Q: The target is the T6SS transcription factor RovC-like DNA binding domain-containing protein.

Target sequence: MGHSTPQFLDEPPQGQKLTSYDREHMTLYLRLLDADRDGADWREAVQILFGLNPDLDPEKCRQIHHTHLARAKWMTEHGYRELLRKDKSH

Starting nanobody sequence: DVQLVESGGGLVQPGGSLRLSCAASGFTINNAVMGWFRQAPGKEREFIGAINVSLNHIYYEVSEKGRFTISRDNSKNTLYLQMNSLRPEDTAVYYCAAFVAAPGYPNEPYWGQGTLVTVSS

Structure prediction before any mutation:
């Protein structure tokens, strides 16, 4: 069928704990932080890191970039302990 | 294969200092968030701190009161923990952990086998 299932949510689930979404996207978060440190434009970052075309839906792409970068920055202040701690099997 | 090998543990007198090393292989530490934990017998594992290596951003758990310093040497692919003003309550097995943020690595941390630090009273 010809529908697209988004690889990424418009906004990562929020909260004060590391989520499964965060764990699955930690590489993306770390690359977003590198790009932000290097001053990359958000259009370039969303194209390279998310594989999205910012010209087709710029407001959504900007939202996706902004929310994921904000979550990545939260991780540098709050998430490292949980990221490195072994999870229990359900 | 990923390995983390801690070393530098041993017996030290109260007030002394010790530097622990964590040699990493199977990934470059610049692709990782790495950190230190410790576990005293019969107690829960305790987080000490972590570094996002590429950003050179270090987070310390507040309870350490500045006695411990995390550092690394990218050319040796090694993480360090400098421990100063050691006390008997610092006696524990110290563990290195790493989350590798690169394609082809699991979304779970790797852990070393630990190195024992004993601070004799």
């Amino acid at each position: 069928m010809g529908h697209s299932t988004p690889q990424f949510l418009d906004e990562p689930p929020q909260g004060q704990k590391l989520t499964s979404y965060d764990r699955e996207h930690m590489t993306l978060y770390l690359r977003l932080l590198d790009a932000d440190r290097d001053g990359a434009d958000w259009r370039e970052a969303v194209q390279i890191l998310f594989g999205l075309n910012p010209d087709l839906d710029p407001e959504k792409c900007r939202q996706i970039h902004h929310t994921h970068l904000a979550r990545a920055k939260w991780m540098t202040e709050h998430g490292y302990r949980e990221l490195l701690r072994k999870d229990k099997s359900h | 294969d990923v390995q983390l090998v801690e070393s530098g543990g041993g017996l030290v007198q109260p007030g002394g200092s010790l530097r622990l090393s964590c040699a990493a292989s199977g990934f470059t530490i610049n692709n990782a968030v790495m950190g230190w934990f410790r576990q005293a017998p019969g107690k829960e594992r305790e987080f000490i701190g972590a570094i996002n290596v590429s950003l050179n951003h270090i987070y310390y758990e507040v309870s350490e009161k500045g006695r411990f310093t995390i550092s690394r040497d990218n050319s040796k692919n090694t993480l360090y923990l400098q421990m100063n003003s050691l006390r008997p309550e610092d006696t524990a097995v110290y563990y290195c952990a790493a989350f590798v943020a690169a394609p082809g690595y699991p979304n779970e941390p790797y852990w070393g086998q630990g190195t024992l630090v004993t601070v004799s009273s």

A: The structures and binding changes described here are computational predictions, not experimental observations.

Q: Numbering each chain sequentially, rate the binder replacement H57N, in CDR2: does it help, hurt or make no difference?

A: It is predicted to be neutral. H57 rests against target T76, whereas the smaller asparagine hydrogen-bonds to target Y80. One contact seems to make up for the other, and the starting design remains the current lead.

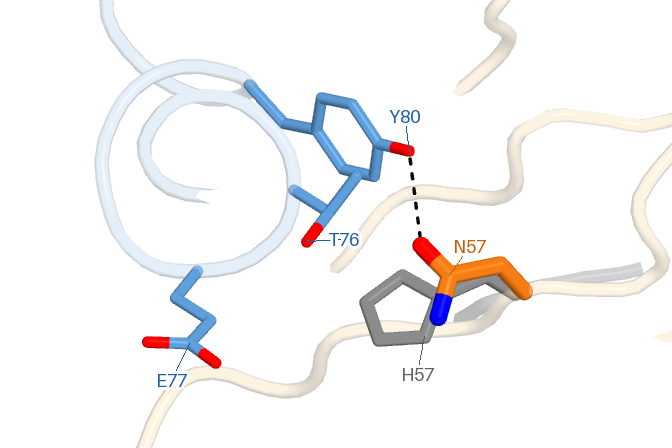
Binder H57N beside target T76, E77 and Y80, with the old side chain gray, the new one orange and target residues blue. Only one of the repeated predictions is pictured each time, with dashes for its possible hydrogen bonds; a bond that most other predictions lack is treated as absent in the text.

Q: Could A101L, in CDR3, boost the predicted affinity?

A: No, it likely reduces binding, so A101 stays. The alanine sits against T27 and L30 on a target helix, and with leucine the binder cannot be placed reliably. The spot may have room for little more than a methyl group.

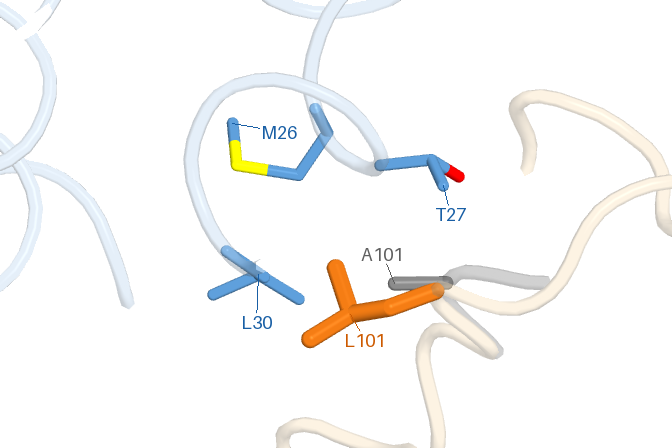
Binder A101L, overlaid on the earlier pose, near target M26, T27 and L30.

Q: Is the neighboring A102L variant expected to bind more tightly or more loosely than the current lead?

A: Neither; it is predicted to bind about as well and is not kept. Alanine and leucine both only graze target T27, so the extra hydrophobic bulk apparently finds nothing to bury itself against.

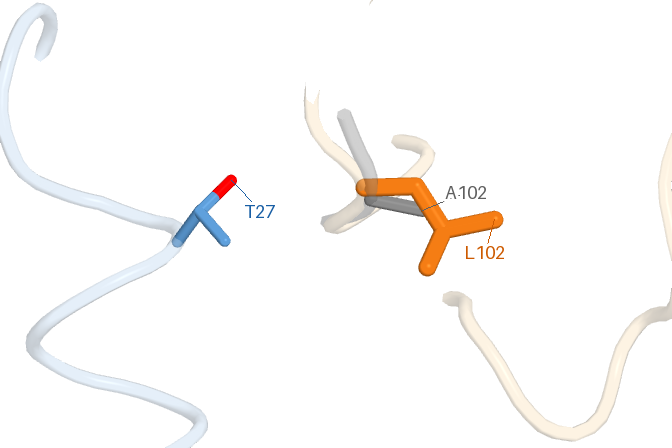
Binder A102L next to target T27.

Q: Is modelled binding lower or higher after S54M and Y59R in CDR2, with A98R in CDR3?

A: Much lower, and the variant is dropped. Binder S54 hydrogen-bonds to target D34 and, through the backbone, to R37. Binder Y59 skims target E77 and Y80, and A98 skims target L84. The variant has no dependable pose. Long, charged arginines may fit poorly beside Y80 and L84, but the effects cannot be separated.

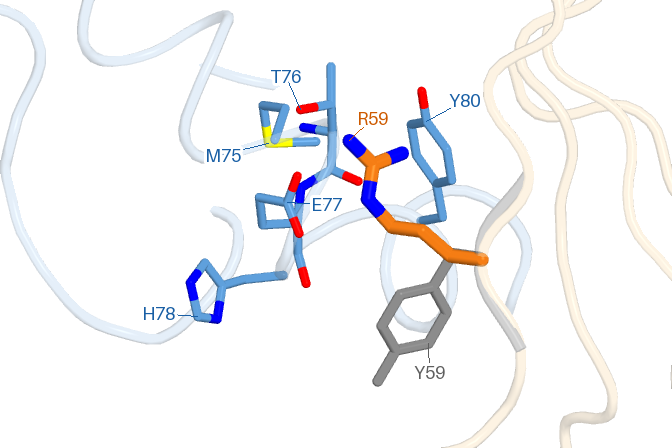
Binder Y59R, overlaid on the earlier pose, near target T76, E77 and Y80.

Q: Does a variant with S54R plus the CDR3 replacements F99Y and A101L retain, exceed or fall short of the current lead's predicted binding?

A: It falls short and is set aside, with its new contacts uncertain. It removes serine's hydroxyl near target D34, adds a hydroxyl to the ring lying against target M26 and L83, and enlarges A101. Since A101L hurts alone, it may be enough to explain the loss.

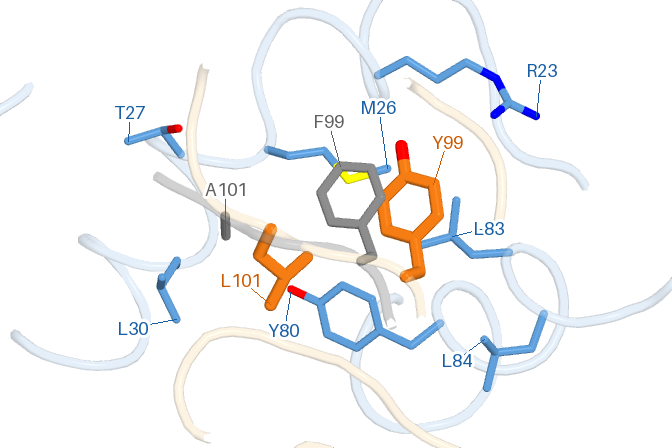
Binder F99Y and A101L among target M26, T27, L30 and L83.

Q: Does combining S54A with F99M and P109R, both in CDR3, damage the interface?

A: Yes, predicted binding suffers, so the current lead stands. No reliable arrangement emerges. Alanine cannot make serine's side-chain hydrogen bond, methionine swaps a rigid ring for a flexible chain, and arginine puts a charge where P109 meets target L84. Any of these could contribute.

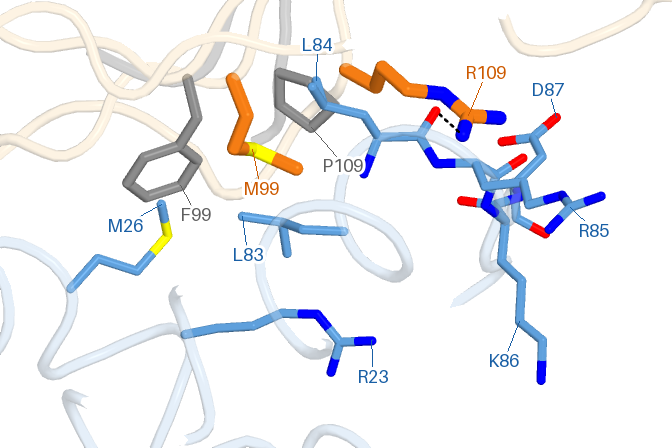
Binder P109R and F99M near target M26, L83 and L84.

Q: How does L55G in CDR2 rate together with F99R and P109A: helpful, harmful or neutral?

A: Harmful in the prediction, and none is kept. All three original residues make nonpolar contacts: L55 with target L33 and R37, F99 with target M26 and L83, and P109 with target L84. The variant's placement is unclear, but shrinking two of them and charging the third plausibly erodes that packing.

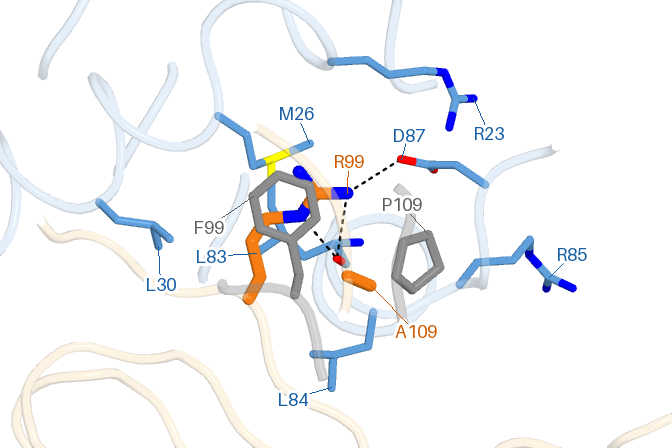
Binder F99R and P109A near target M26, L83 and L84.

Q: Could N52L, in CDR2, strengthen the computed binding?

A: Yes, a large gain is predicted, and this variant becomes the current lead. N52 lies against target Y80, while leucine contacts target L30, suggesting that a nonpolar side chain suits this hydrophobic patch.

Other contacts shift too. Binder F99 reaches target R23, and A101 trades packing against target T27 for a backbone hydrogen bond to it, while gaining target M26. Binder V33 loses target L30, and S54 loses its bond to target D34, which therefore seems dispensable.

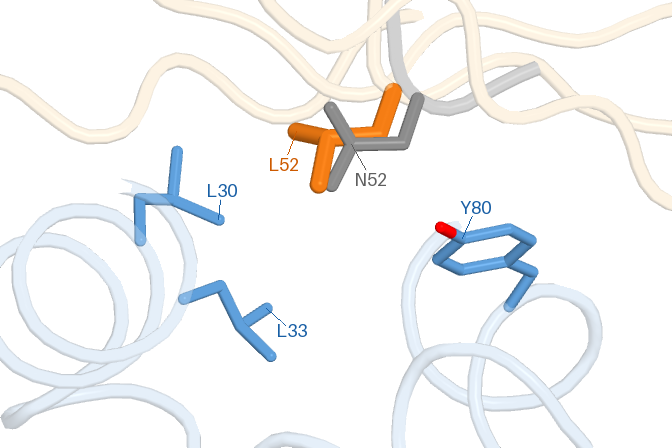
Binder N52L among target L30, L33 and Y80.

Q: With L52Q at that same position, is the modelled grip tighter or looser?

A: Far looser in the model, so L52 stays. Glutamine touches both L30 and Y80 on the target, but binder framework residue F47 loses its contact with Y80. That loss, or the cost of putting a polar amide in a greasy patch, may be responsible.

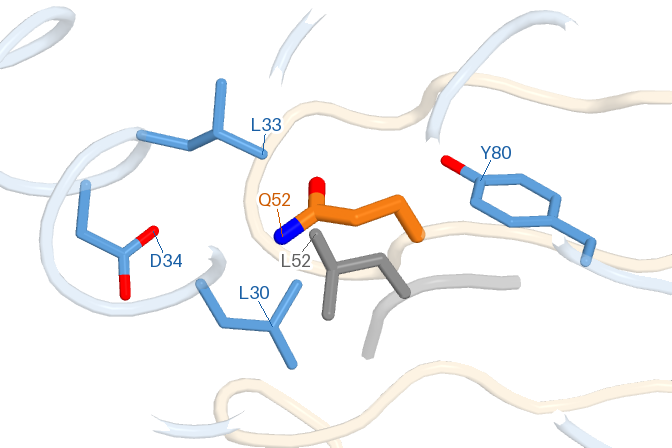
Binder L52Q among target L30, L33, D34 and Y80.

Q: After H57Y, F99D and the CDR3 replacement E108S, is predicted binding lower or higher?

A: Far lower, with no trustworthy pose, and the variant is discarded. In the current lead, H57 touches target T76 and hydrogen-bonds to Y80, F99 lies against target R23, M26 and L83, and E108 has no steady partner. A short, charged aspartate seems a poor substitute for the F99 ring, though it is not tested alone.

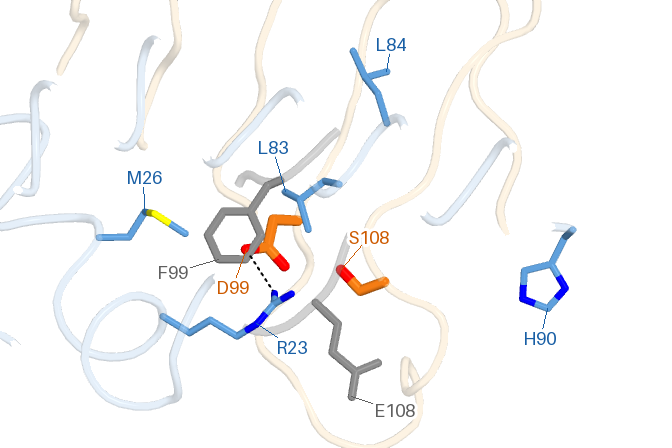
Binder F99D and E108S with target R23, M26, L83 and L84.

Q: Take M34L in CDR1 with L55E and A101L. Should that match, exceed or fall short of the current lead?

A: It is predicted to fall far short and is not kept. Its contacts are unresolved. Binder M34 only brushes target L84, but L55 lies against target L33, D34 and R37, where glutamate might be repelled by D34. A101L, already unfavorable alone, may again crowd the target helix.

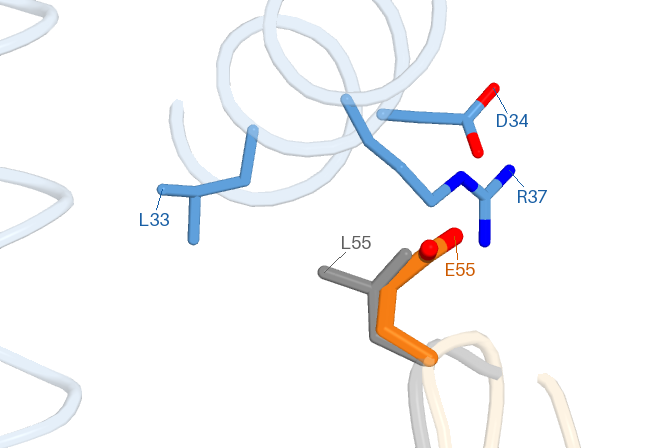
Binder L55E, overlaid on the earlier pose, near target L33, D34 and R37.

Q: Does A102L damage the interface now that the binder carries L52?

A: No, predicted binding holds, but without a gain A102 stays. This position now makes a backbone hydrogen bond to target T27, and leucine preserves it, as one might expect of a contact that does not use the side chain.

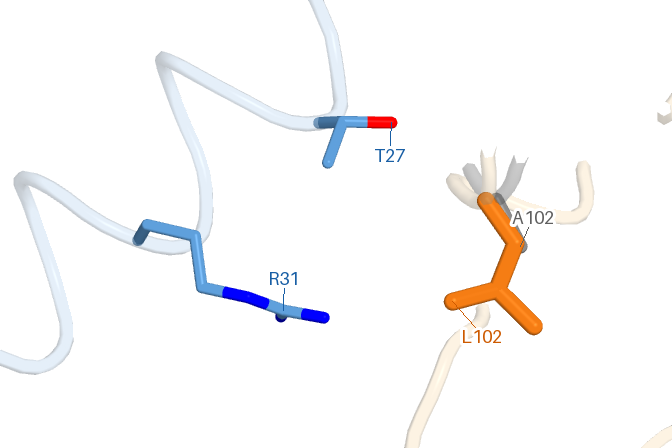
Binder A102L beside target T27 and R31.

Q: Rate L52Q combined with Y59L and the CDR3 replacement N107Y: helps, hurts or neutral?

A: Neutral by prediction, so the current lead is unchanged. Q52 again touches target L30 and Y80, binder position 59 moves from target Y80 to E77, and Y107 keeps asparagine's contacts with target R23 and E24. Binder F47 loses its packing against Y80, and H57 its hydrogen bond there.

Because L52Q alone is so costly, the other replacements apparently compensate, though the contacts do not show how. The penalty for glutamine evidently depends on its surroundings.

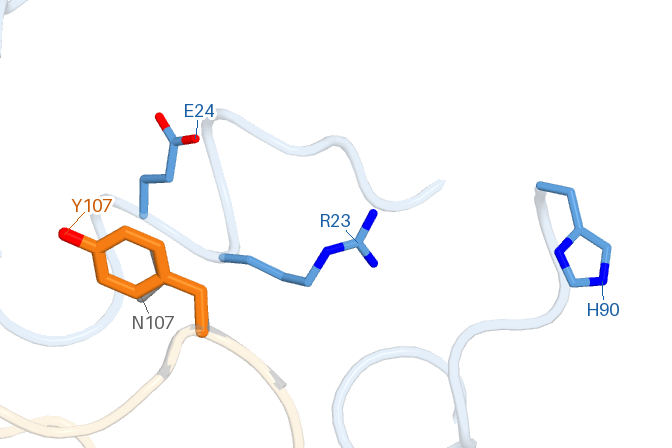
Binder N107Y near target R23, E24 and H90.

Q: Could H57W, Y59L and A98L together raise the expected affinity?

A: No, they likely reduce it sharply and are dropped. The binder's position becomes uncertain. H57 and Y59 both engage target Y80, while A98 only skims target L84. Since Y59L also appears in a neutral variant, added bulk at 57 or 98 is a reasonable but unproven suspect.

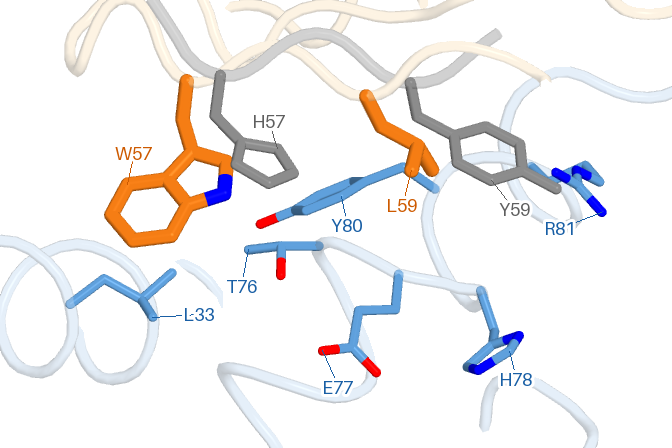
Binder H57W and Y59L near target T76, E77 and Y80.

Q: Is a variant with H57N, A102E and N107T predicted to bind more tightly or more loosely?

A: More tightly, and it becomes the current lead. N57 keeps the hydrogen bond to target Y80 but gives up T76. E102 keeps the backbone bond to target T27, and T107 touches target R23 but no longer E24. None gains a partner, so the contacts do not explain the improvement. H57N alone is neutral in the starting design, and here the credit belongs to the set.

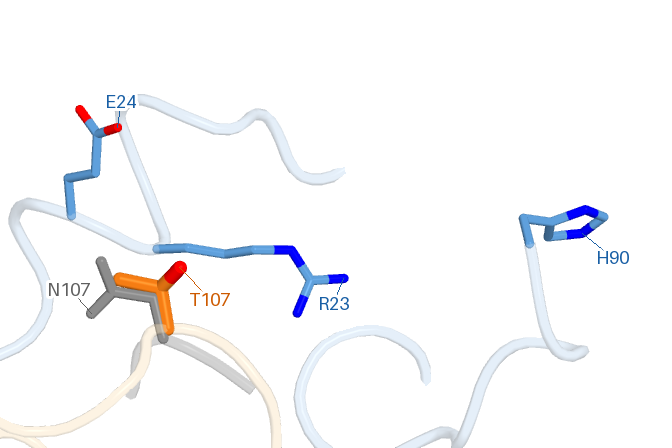
Binder N107T near target R23, E24 and H90.

Q: Is computed binding lower or higher with L55D, N57S and F99V?

A: Much lower, so the current lead stays. The variant has no convincing pose. Aspartate puts a charge where L55 meets target L33 and R37, serine may be too short to bond to target Y80, and valine may not span target M26 and L83 as F99 does. Their individual shares are unknown.

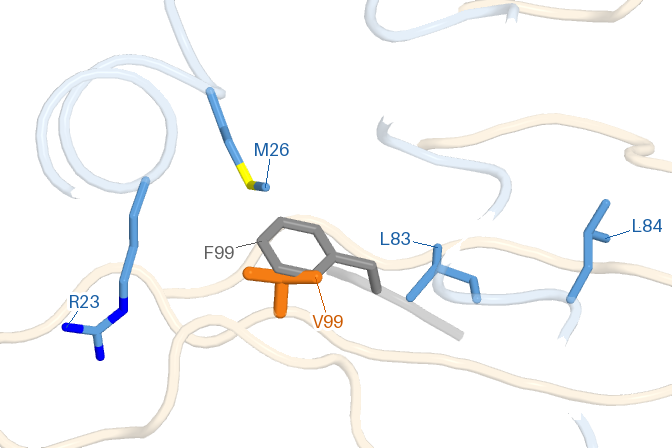
Binder F99V among target R23, M26, L83 and L84.

Q: Does G35P in CDR1, with S54T in CDR2 and P103L in CDR3, retain, exceed or fall short of the current lead's modelled binding?

A: It falls far short, cannot be positioned with confidence and is left behind. G35 and P103 only graze target L84 and T27, respectively, and S54 bonds to target R37 through the backbone. Changing glycine and proline alters the shapes a backbone can adopt, so the binder's own conformation may be disturbed.

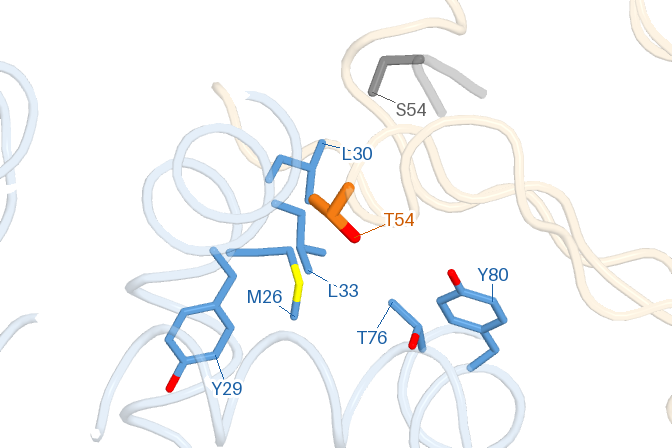
Binder S54T, overlaid on the earlier pose, with target L30, L33 and Y80.

Q: Does E102P on its own damage the interface?

A: Yes, binding is predicted to suffer, and E102 stays. The backbone hydrogen bond to target T27 gives way to a glancing touch. Alanine, leucine and glutamate can all support that bond, so proline's missing amide hydrogen or constrained backbone is the probable cause.

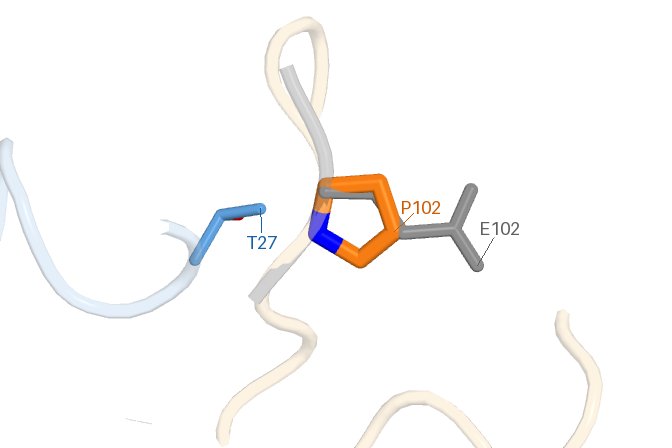
Binder E102P next to target T27.

Q: How do M34I, N57P and P103A rate together: helpful, harmful or neutral?

A: Very harmful in the prediction, and they are not kept. M34 and P103 make only faint contact with target L84 and T27, whereas N57 hydrogen-bonds to target Y80. Proline lacks asparagine's amide side chain and could distort CDR2, but with three replacements and no settled pose, that remains an inference.

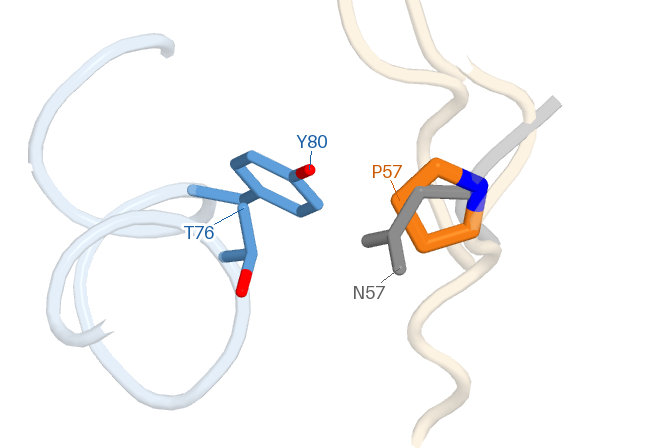
Binder N57P, overlaid on the earlier pose, near target T76 and Y80.

Q: Which design is best overall?

A: The one carrying N52L, H57N, A102E and N107T. It is predicted to bind far better than the starting design, and its interface is modelled with confidence.

Final sequence: DVQLVESGGGLVQPGGSLRLSCAASGFTINNAVMGWFRQAPGKEREFIGAILVSLNNIYYEVSEKGRFTISRDNSKNTLYLQMNSLRPEDTAVYYCAAFVAEPGYPTEPYWGQGTLVTVSS

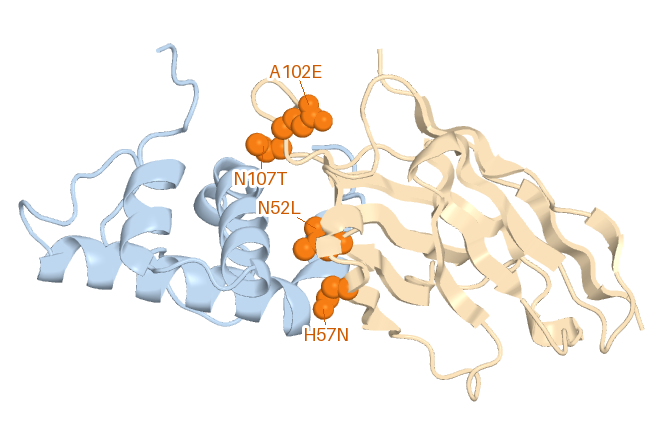
The whole final complex, with the target pale blue, the binder pale orange and side chains that differ from the start as orange spheres.

Q: What does this target want from a binder?

A: The predictions favor nonpolar cover for the target's helical surface at M26, L30, L33, Y80, L83 and L84. The clearest evidence is for leucine at binder position 52, against target L30 and Y80. Binder V33, F47, A50 and Y59 also surround target Y80, while V33, F37, A97 and P109 meet target L84. Keeping the binder's hydrophobic L55 and aromatic F99 looks favorable too, although they are changed only in combinations.

Polar contacts complete the modelled interface. Binder N57 hydrogen-bonds to target Y80, framework E61 forms a salt bridge with target R81, and W111 bonds to the backbone of target L84; the last two go untested. Backbone hydrogen bonds link binder S54 to target R37, and A101 and E102 to target T27. N57, E102 and T107 are favored as a set.

The predictions favor keeping binder position 101 small, while 102 accepts varied side chains but fares worse with proline. They argue against glutamine at 52 without compensating replacements and, more tentatively, against charges in the hydrophobic contacts, extra bulk at 57 or 98, and new prolines at 35 or 57.